# Side-chain replacements in a minibinder against an Actinomycetota protein domain

The target was a phosphomevalonate dehydratase small subunit-like domain-containing protein from Actinomycetota.

Target sequence: MTIDVRPLTPGTATGAPLRLDESLSFWGGFDATTGAIIDVHHPQRGETLTGRVLLMPAGRGSSSGSALLAEALRLGTAPAAIVLGRVDEIIALGAVVGEELYGVGCPVVSVEGELPSVGGFSAAVVRSDPDAGRGELELREG

Starting binder sequence: QFFFFNFGFKSHRTIRESVRETVEEVKEKTGFKPYKRDNGRDRETRREEDEKNMKFVREIVDKILEKLREERKQ

Backbone model:
Amino acid sequence: MTIDVRPLTPGTATGAPLRLDESLSFWGGFDATTGAIIDVHHPQRGETLTGRVLLMPAGRGSSSGSALLAEALRLGTAPAAIVLGRVDEIIALGAVVGEELYGVGCPVVSVEGELPSVGGFSAAVVRSDPDAGRGELELREG
Amino acid sequence: QFFFFNFGFKSHRTIRESVRETVEEVKEKTGFKPYKRDNGRDRETRREEDEKNMKFVREIVDKILEKLREERKQ
Repeated sequence: MTIDVRPLTPGTATGAPLRLDESLSFWGGFDATTGAIIDVHHPQRGETLTGRVLLMPAGRGSSSGSALLAEALRLGTAPAAIVLGRVDEIIALGAVVGEELYGVGCPVVSVEGELPSVGGFSAAVVRSDPDAGRGELELREG
Repeated sequence: QFFFFNFGFKSHRTIRESVRETVEEVKEKTGFKPYKRDNGRDRETRREEDEKNMKFVREIVDKILEKLREERKQ
């Protein structure tokens, strides 16, 4: 299944999809050292984001959250890509800063409608080219 | 028609340039060189460097957000 998405930061990435039931703040909700959700109130606490194509309803961006995403890129624990239910400029900025500092990108995109279900899919591919205005999310069954 | 940062794909290129400029401004002002990956350091030294890196990155993000707020007023 392939859908068009709004490109925010460039790159192509592949990983097992992880769709969050609730948005996550990278500051306080995510541990950049382990790559895990640590917010005790999050329904998916303990899941790891590292190397996943992360789908979440919205960002809860802050400058500390952007910085932590950039730090996760440095440490190698960041998601492979981020798919947002709503545009979040602050999350996207964290990916841009991390790429500038460390040479490691994280494509960030947003859907125009509802986030897709990921049940039944074993892999996701994000292709994002903001300069061309093109973005795709592909979900693969194995 | 999609907009990156609400202004399209040209806005993305401008943001990258602004990020690069801001990184250099903060490096020059602080003298700090951001720490890249290293697998051979002891844990206490690594923790201290990670904290300095995080502070440096947060300052860059804060400056960029400030610049974007000023641009939106115009």

All structures and effects on binding described here were computed, not measured, and may be mistaken.

Design 1. The first replacement was F to K at position 4, in the binder's opening loop, where the phenylalanine only grazed the target's L8 and A92. Predicted affinity stayed about the same, so the starting binder remained the working design. The lysine lay against target D131, and the binder's F7 settled onto target A92 and L93. Lysine can complement an acidic residue, but no salt bridge appeared, and one marginal contact had probably just been traded for another.

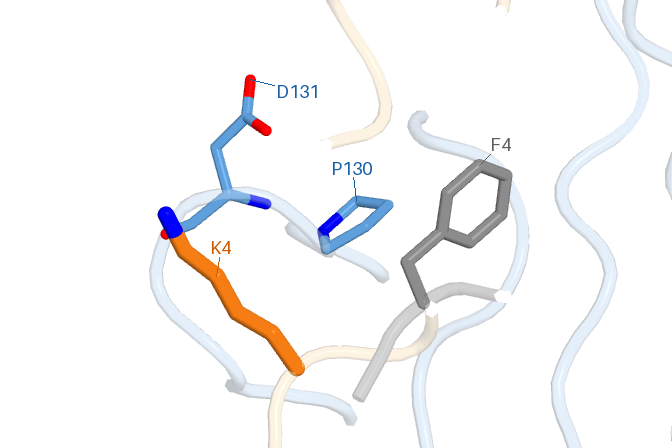
F to K at binder position 4, with the old binder overlaid on the new pose, the old side chain in gray, the new one in orange and target P130 and D131 in blue. Throughout, dashed lines are the polar contacts of just the one model drawn; some don't hold up in repeat predictions, and the text doesn't count them.

Design 2. In the binder's first helix, H12 rested on the target's loop residues P10 and P130. The replacement, H to S at position 12, was expected to leave affinity essentially unchanged and was not kept. Serine gave up both prolines and hydrogen-bonded to target D131, partly through the backbone. The new polar contacts may have roughly compensated for the lost packing.

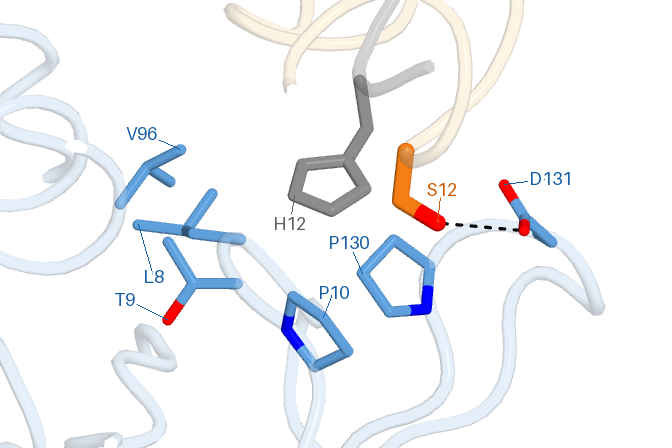
H to S at binder position 12, with target residues including P10, P130 and D131.

Design 3. Two replacements were made together, F to Y at position 4 and R to K at position 72. F4 had brushed target L8 and A92, while R72, late in the binder's second helix, had no stable partner on the target. No real change in affinity was predicted, and the working design stood. Neither new side chain held a lasting contact, so these conservative swaps apparently had little to act on.

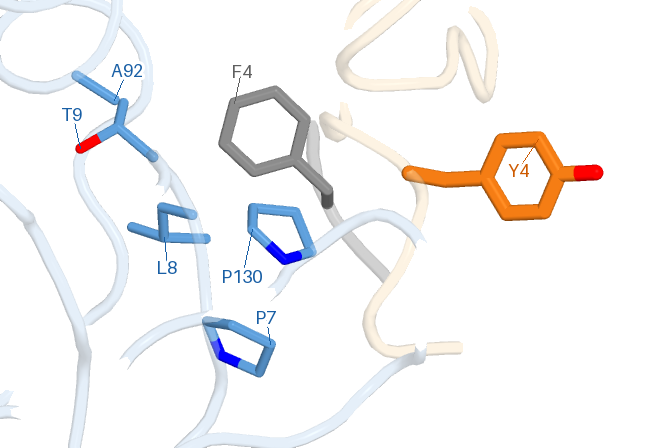
F to Y at binder position 4, with target residues including L8, A92 and P130.

Design 4. This design combined F to N at position 3 with N to D at position 6. In the binder's opening loop, F3 had skimmed target L8 and N6 had hydrogen-bonded to target E89. Affinity was expected to hold level, and the pair was set aside. Both new residues were out of steady contact with the target. An aspartate would tend to avoid a glutamate, and the apparently painless loss of the hydrogen bond suggested that it had contributed little.

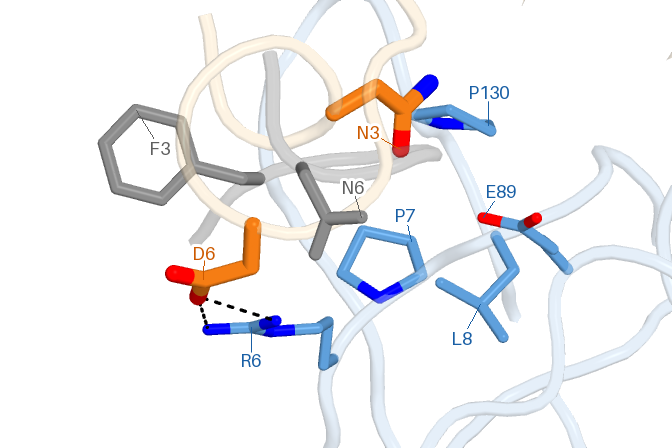
F to N at binder position 3 and N to D at position 6, with target residues including L8 and E89.

Design 5. Next came F to Y at position 5 and R to L at position 58. The binder's loop residue F5 had packed against target E89 and A92, and R58, in the second helix, against target S64. Together they made little difference to predicted affinity and were not adopted. Tyrosine lost steady contact, and binder I60 left target V97, whereas leucine covered target A67 as well as S64. A nonpolar side chain suits alanine's methyl group, so a gain there might have offset the losses, though the two replacements could not be separated.

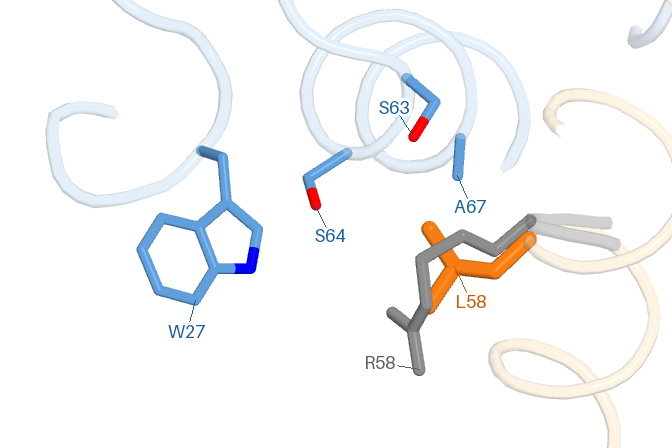
R to L at binder position 58, with target W27, S63, S64 and A67.

Design 6. The binder's R16, in the first helix, made only glancing contact with target V96. With R to Y at position 16, affinity was expected to remain much as before, and the working design was unchanged. The tyrosine packed against target P10, V96 and E99 and hydrogen-bonded to E99. Binder F7 reached target A92 and binder I15 reached target L93 and V96, although binder H12 lost target P10. The contacts did not explain why so much added packing brought no predicted benefit.

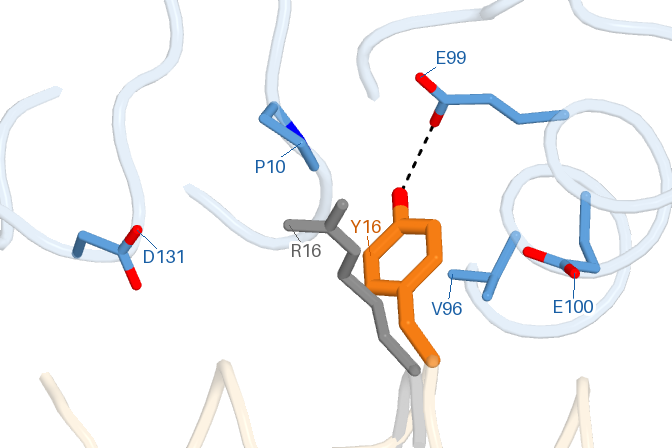
R to Y at binder position 16, with target residues including P10, V96 and E99.

Design 7. A turn further along that helix, binder R20 packed against target E100 and formed a salt bridge with it. Making the replacement R to K at position 20 had no appreciable effect on predicted affinity, and arginine stayed. Lysine preserved the packing without the salt bridge, while binder R58 gained a hydrogen bond to target S64. Exposed salt bridges compete with water and often contribute little, which may have been the case here.

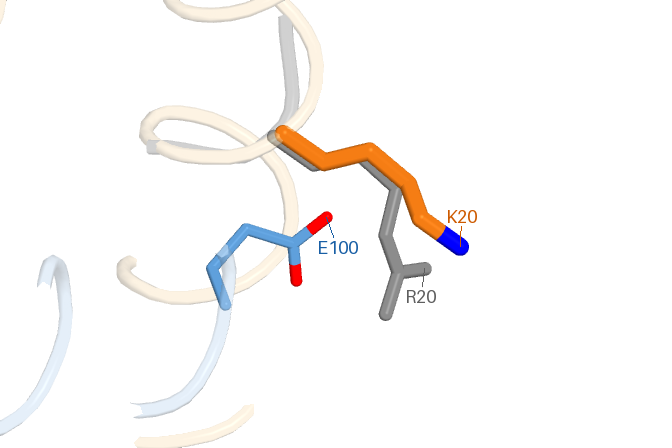
R to K at binder position 20, with target E100.

Design 8. In the loop between the binder's helices, Y35 lay against target R74. The replacement Y to Q at position 35 was expected to enhance affinity, and this became the working design. Glutamine itself scarcely reached target R74 and Y102, but contacts shifted elsewhere. Binder R37 packed on target L75, and binder R58 and V61 closed onto target A67, while binder N53 lost its hydrogen bond to target Y102 and binder M54 left target W27. The benefit probably came from this reseating of the binder more than from any contact made by glutamine.

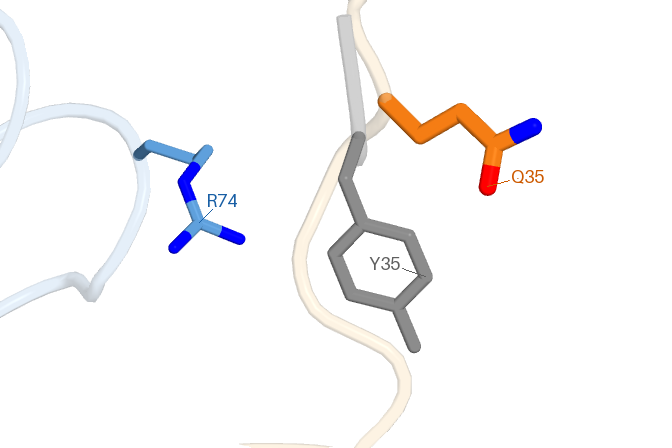
Y to Q at binder position 35, with target R74.

Design 9. The replacements were F to M at position 3 and L to N at position 65. In the working design, F3 just grazed target E89, and L65, in the second helix, packed against target S63, I90 and L93. The prediction was for similar affinity, so neither was carried forward. Methionine stayed as peripheral as phenylalanine, and asparagine only brushed target S63 and L93. Binder R58 also lost target A67, and binder D62 lost its hydrogen bond to target S63. Tolerance of these losses suggested that leucine at 65 was dispensable despite its hydrophobic partners.

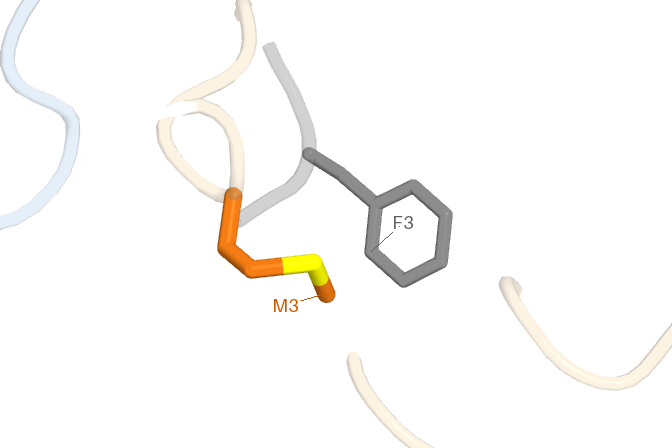
F to M at binder position 3, with the old binder overlaid on the new pose and no target residue near enough to be drawn.

Design 10. This design paired H to M at position 12 with D to A at position 50. H12 had rested on target P10 and P130. D50, in the second helix, had formed a salt bridge with target R74 but also sat close to the like charge of target E71. Enhanced affinity was expected, and both replacements entered the working design. Methionine kept both prolines and added packing and a backbone hydrogen bond to target D131, while alanine packed against target E71. Elsewhere, binder F2, F3 and V57 gained target P130, V87 and A70, respectively, and binder R37, V61 and L65 lost target L75, A67 and S63. Methionine seemed to unite the packing of histidine with the backbone bond seen with serine, and removing aspartate plausibly relieved repulsion. Neither replacement was tried alone, so the credit could not be assigned.

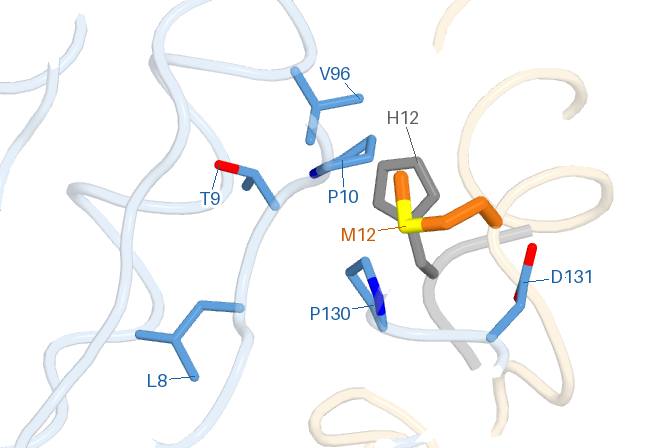
H to M at binder position 12, with target residues including P10, P130 and D131.

Design 11. Here Q to Y at position 35, restoring the original residue, accompanied L to R at position 65. Q35 had been only loosely near target R74, and L65 had packed on target I90 and L93. The combination was expected to enhance affinity and became the working design. Y35 made a backbone hydrogen bond to target R74, and binder N53 traded its packing on R74 for hydrogen bonds to target E71 and Y102. Arginine, whose long stem is nonpolar, kept the contact with target I90. The new polar network was a plausible source of the gain, though neither replacement was isolated. Since removing tyrosine had helped in design 8, the best residue at 35 may have depended on the rest of the binder.

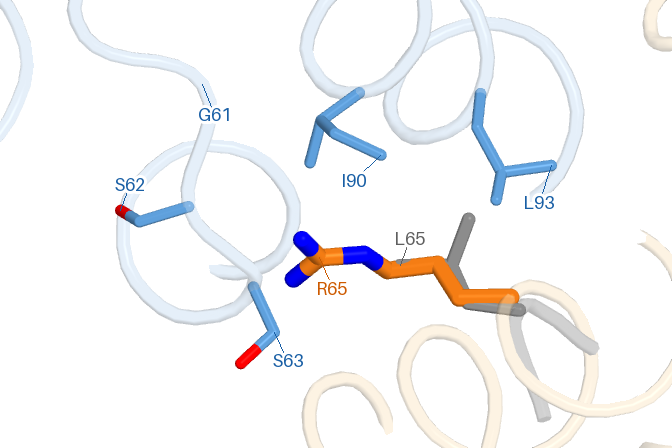
L to R at binder position 65, with target residues including S63, I90 and L93.

Design 12. The next pair was S to T at position 11 and N to Q at position 53. The binder's loop residue S11 had lightly touched target D131, while N53, in the second helix, packed on target E71 and hydrogen-bonded to both E71 and Y102. This design was expected to reduce affinity and was dropped. Threonine remained marginal. Glutamine packed on target E71 and R74 and kept the bond to Y102, but the bond to E71 vanished, as did the backbone bond between binder Y35 and target R74. The contacts pointed toward position 53, although this pair alone could not establish it.

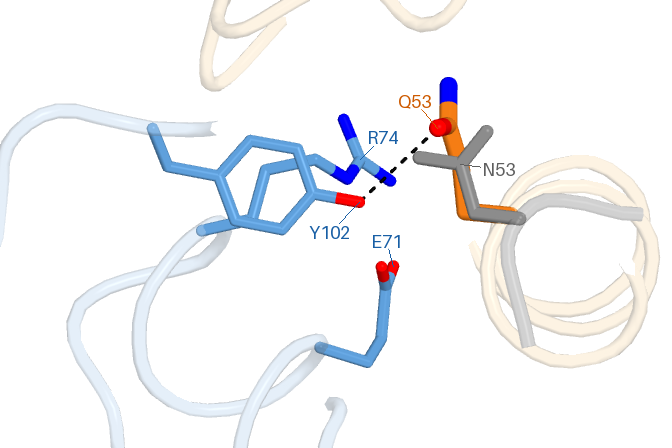
N to Q at binder position 53, with target E71, R74 and Y102.

Design 13. Binder V57, in the middle of the second helix, sat on target A67 and A70. Predicted affinity hardly moved with V to I at position 57, and valine was retained. Isoleucine additionally reached target E71, L101 and Y102. Binder R65 gained a hydrogen bond to target S63, while binder A50 lost target E71. The site evidently had room for another carbon, but filling it may have eased a neighboring part of the helix away.

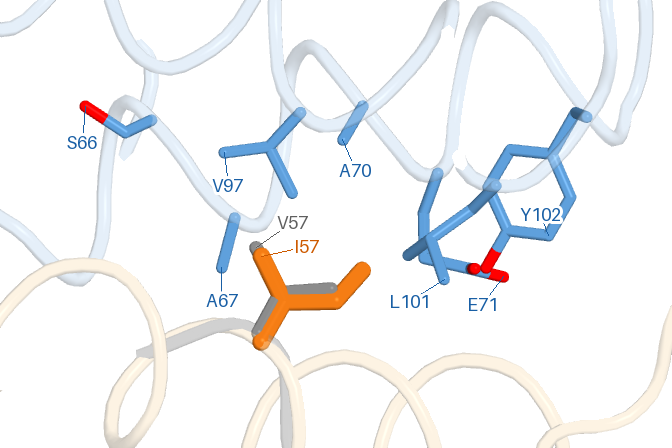
V to I at binder position 57, with target residues including A67, A70, E71, L101 and Y102.

Design 14. The binder's loop residue R37 made a backbone hydrogen bond to target R74. After R to H at position 37, affinity was expected to be about equal, and the working design stayed in place. Histidine made the same bond. A contact that relies on the main chain can survive a very different side chain, which probably explained the tolerance.

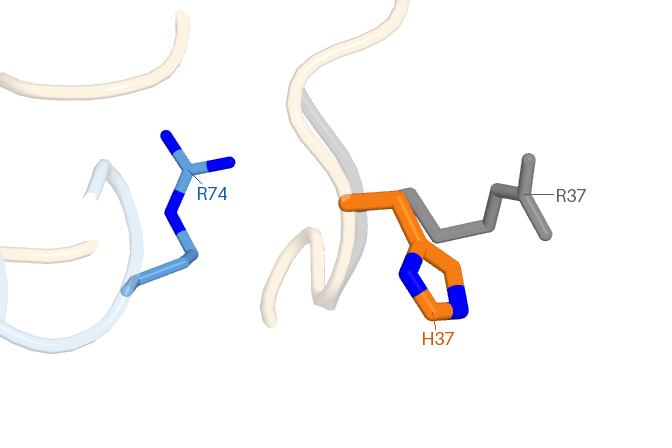
R to H at binder position 37, with target R74.

Design 15. The replacement N to Q at position 53 was made on its own, again changing the residue that linked target E71 and Y102. It was expected to reduce affinity, so asparagine stayed. Glutamine held on to Y102 and packed on target R74 but lost E71 altogether, and binder Y35 again lost its backbone bond to R74. This replacement was therefore sufficient for a predicted loss like that of design 12. The two amides differ by a single methylene group, and the extra length probably put glutamine out of register with the polar network.

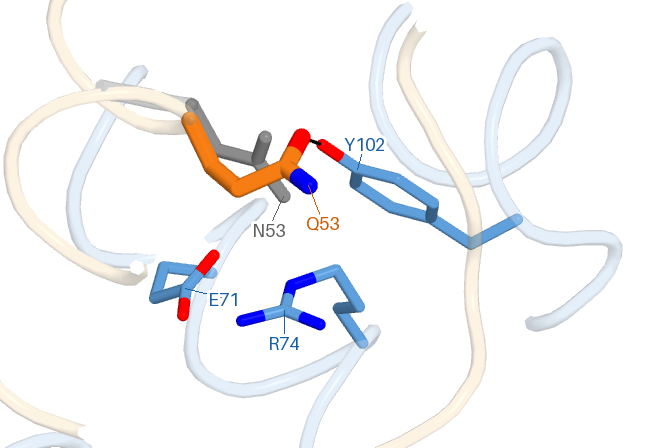
N to Q at binder position 53, with target E71, R74 and Y102.

Design 16. In the second helix, binder M54 covered target A67, L68 and E71. The replacement M to V at position 54 left expected affinity roughly where it was and was not taken up. Valine touched the same residues. Binder R47 and R65 gained hydrogen bonds to target T33 and S63, respectively, and binder V57 lost target A70. A shorter nonpolar side chain seemed enough to cover this patch.

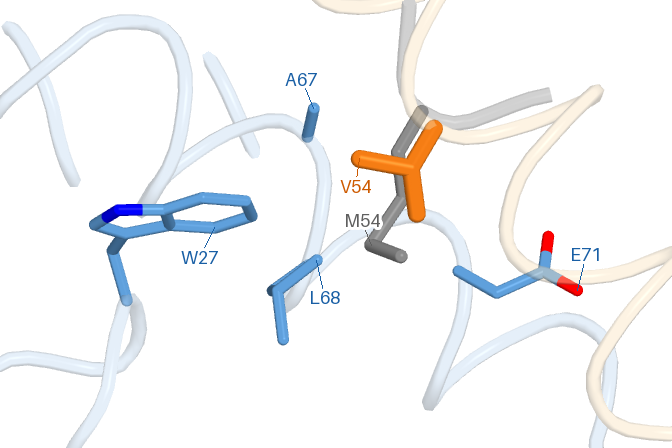
M to V at binder position 54, with target W27, A67, L68 and E71.

Design 17. Binder A50 packed against target E71. For A to T at position 50, no meaningful shift in affinity was predicted, and alanine remained. Threonine kept the packing and added a hydrogen bond to E71. That bond may only have repaid the cost of displacing water, or of placing a branched residue in a helix. Either small, uncharged side chain appeared acceptable beside the glutamate.

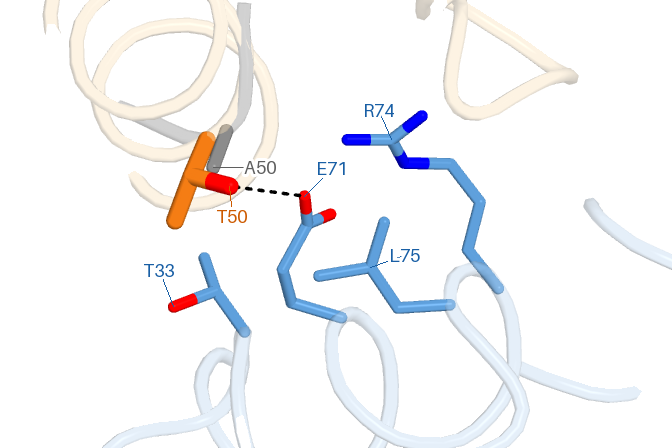
A to T at binder position 50, with target T33, E71, R74 and L75.

The best binder overall was design 11, which had a confidently modelled interface and was expected to enhance affinity greatly over the start. It carried H to M at position 12, D to A at position 50 and L to R at position 65, with position 35 back at its original tyrosine.

Final binder sequence: QFFFFNFGFKSMRTIRESVRETVEEVKEKTGFKPYKRDNGRDRETRREEAEKNMKFVREIVDKIREKLREERKQ

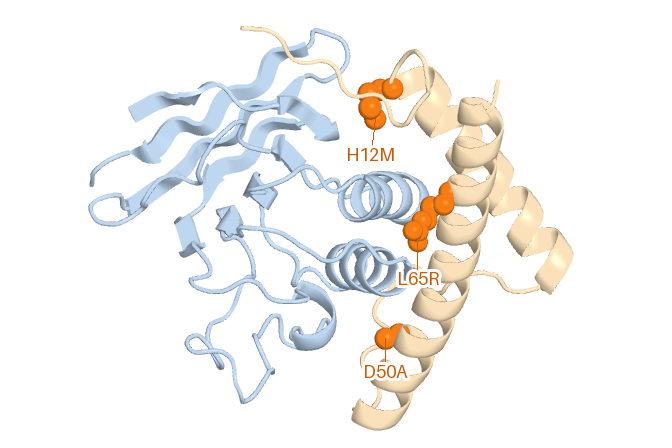
The whole final complex, with the target in pale blue, the binder in pale orange and the side chains that differ from the start as orange spheres.

The predictions favored a binder that laid nonpolar side chains along the target's helices. Binder M54 and V57 covered the patch around target A67, L68 and A70, where valine and isoleucine, respectively, served about as well. Binder V19, V23, F56, I60 and I64 covered target L93, V97 and L101, while binder V61 and D62 met target S63, though none of these binder positions was varied. Binder R16, R20 and R72 paired with target E99, E100 and E89, but the salt bridge at 20 appeared dispensable.

The clearest predicted preference was for asparagine at binder position 53, bridging target E71 and Y102, beside backbone bonds from binder positions 35 and 37 to target R74. The favored combination also had a small, uncharged residue at 50, methionine at 12 against target P10, P130 and D131, and arginine at 65 against target I90, although each arrived with another replacement. The predictions argued against lengthening residue 53 to glutamine and, less firmly, against an acidic residue at 50 beside target E71. They offered little reward for reworking the binder's opening loop or for adding contacts for their own sake.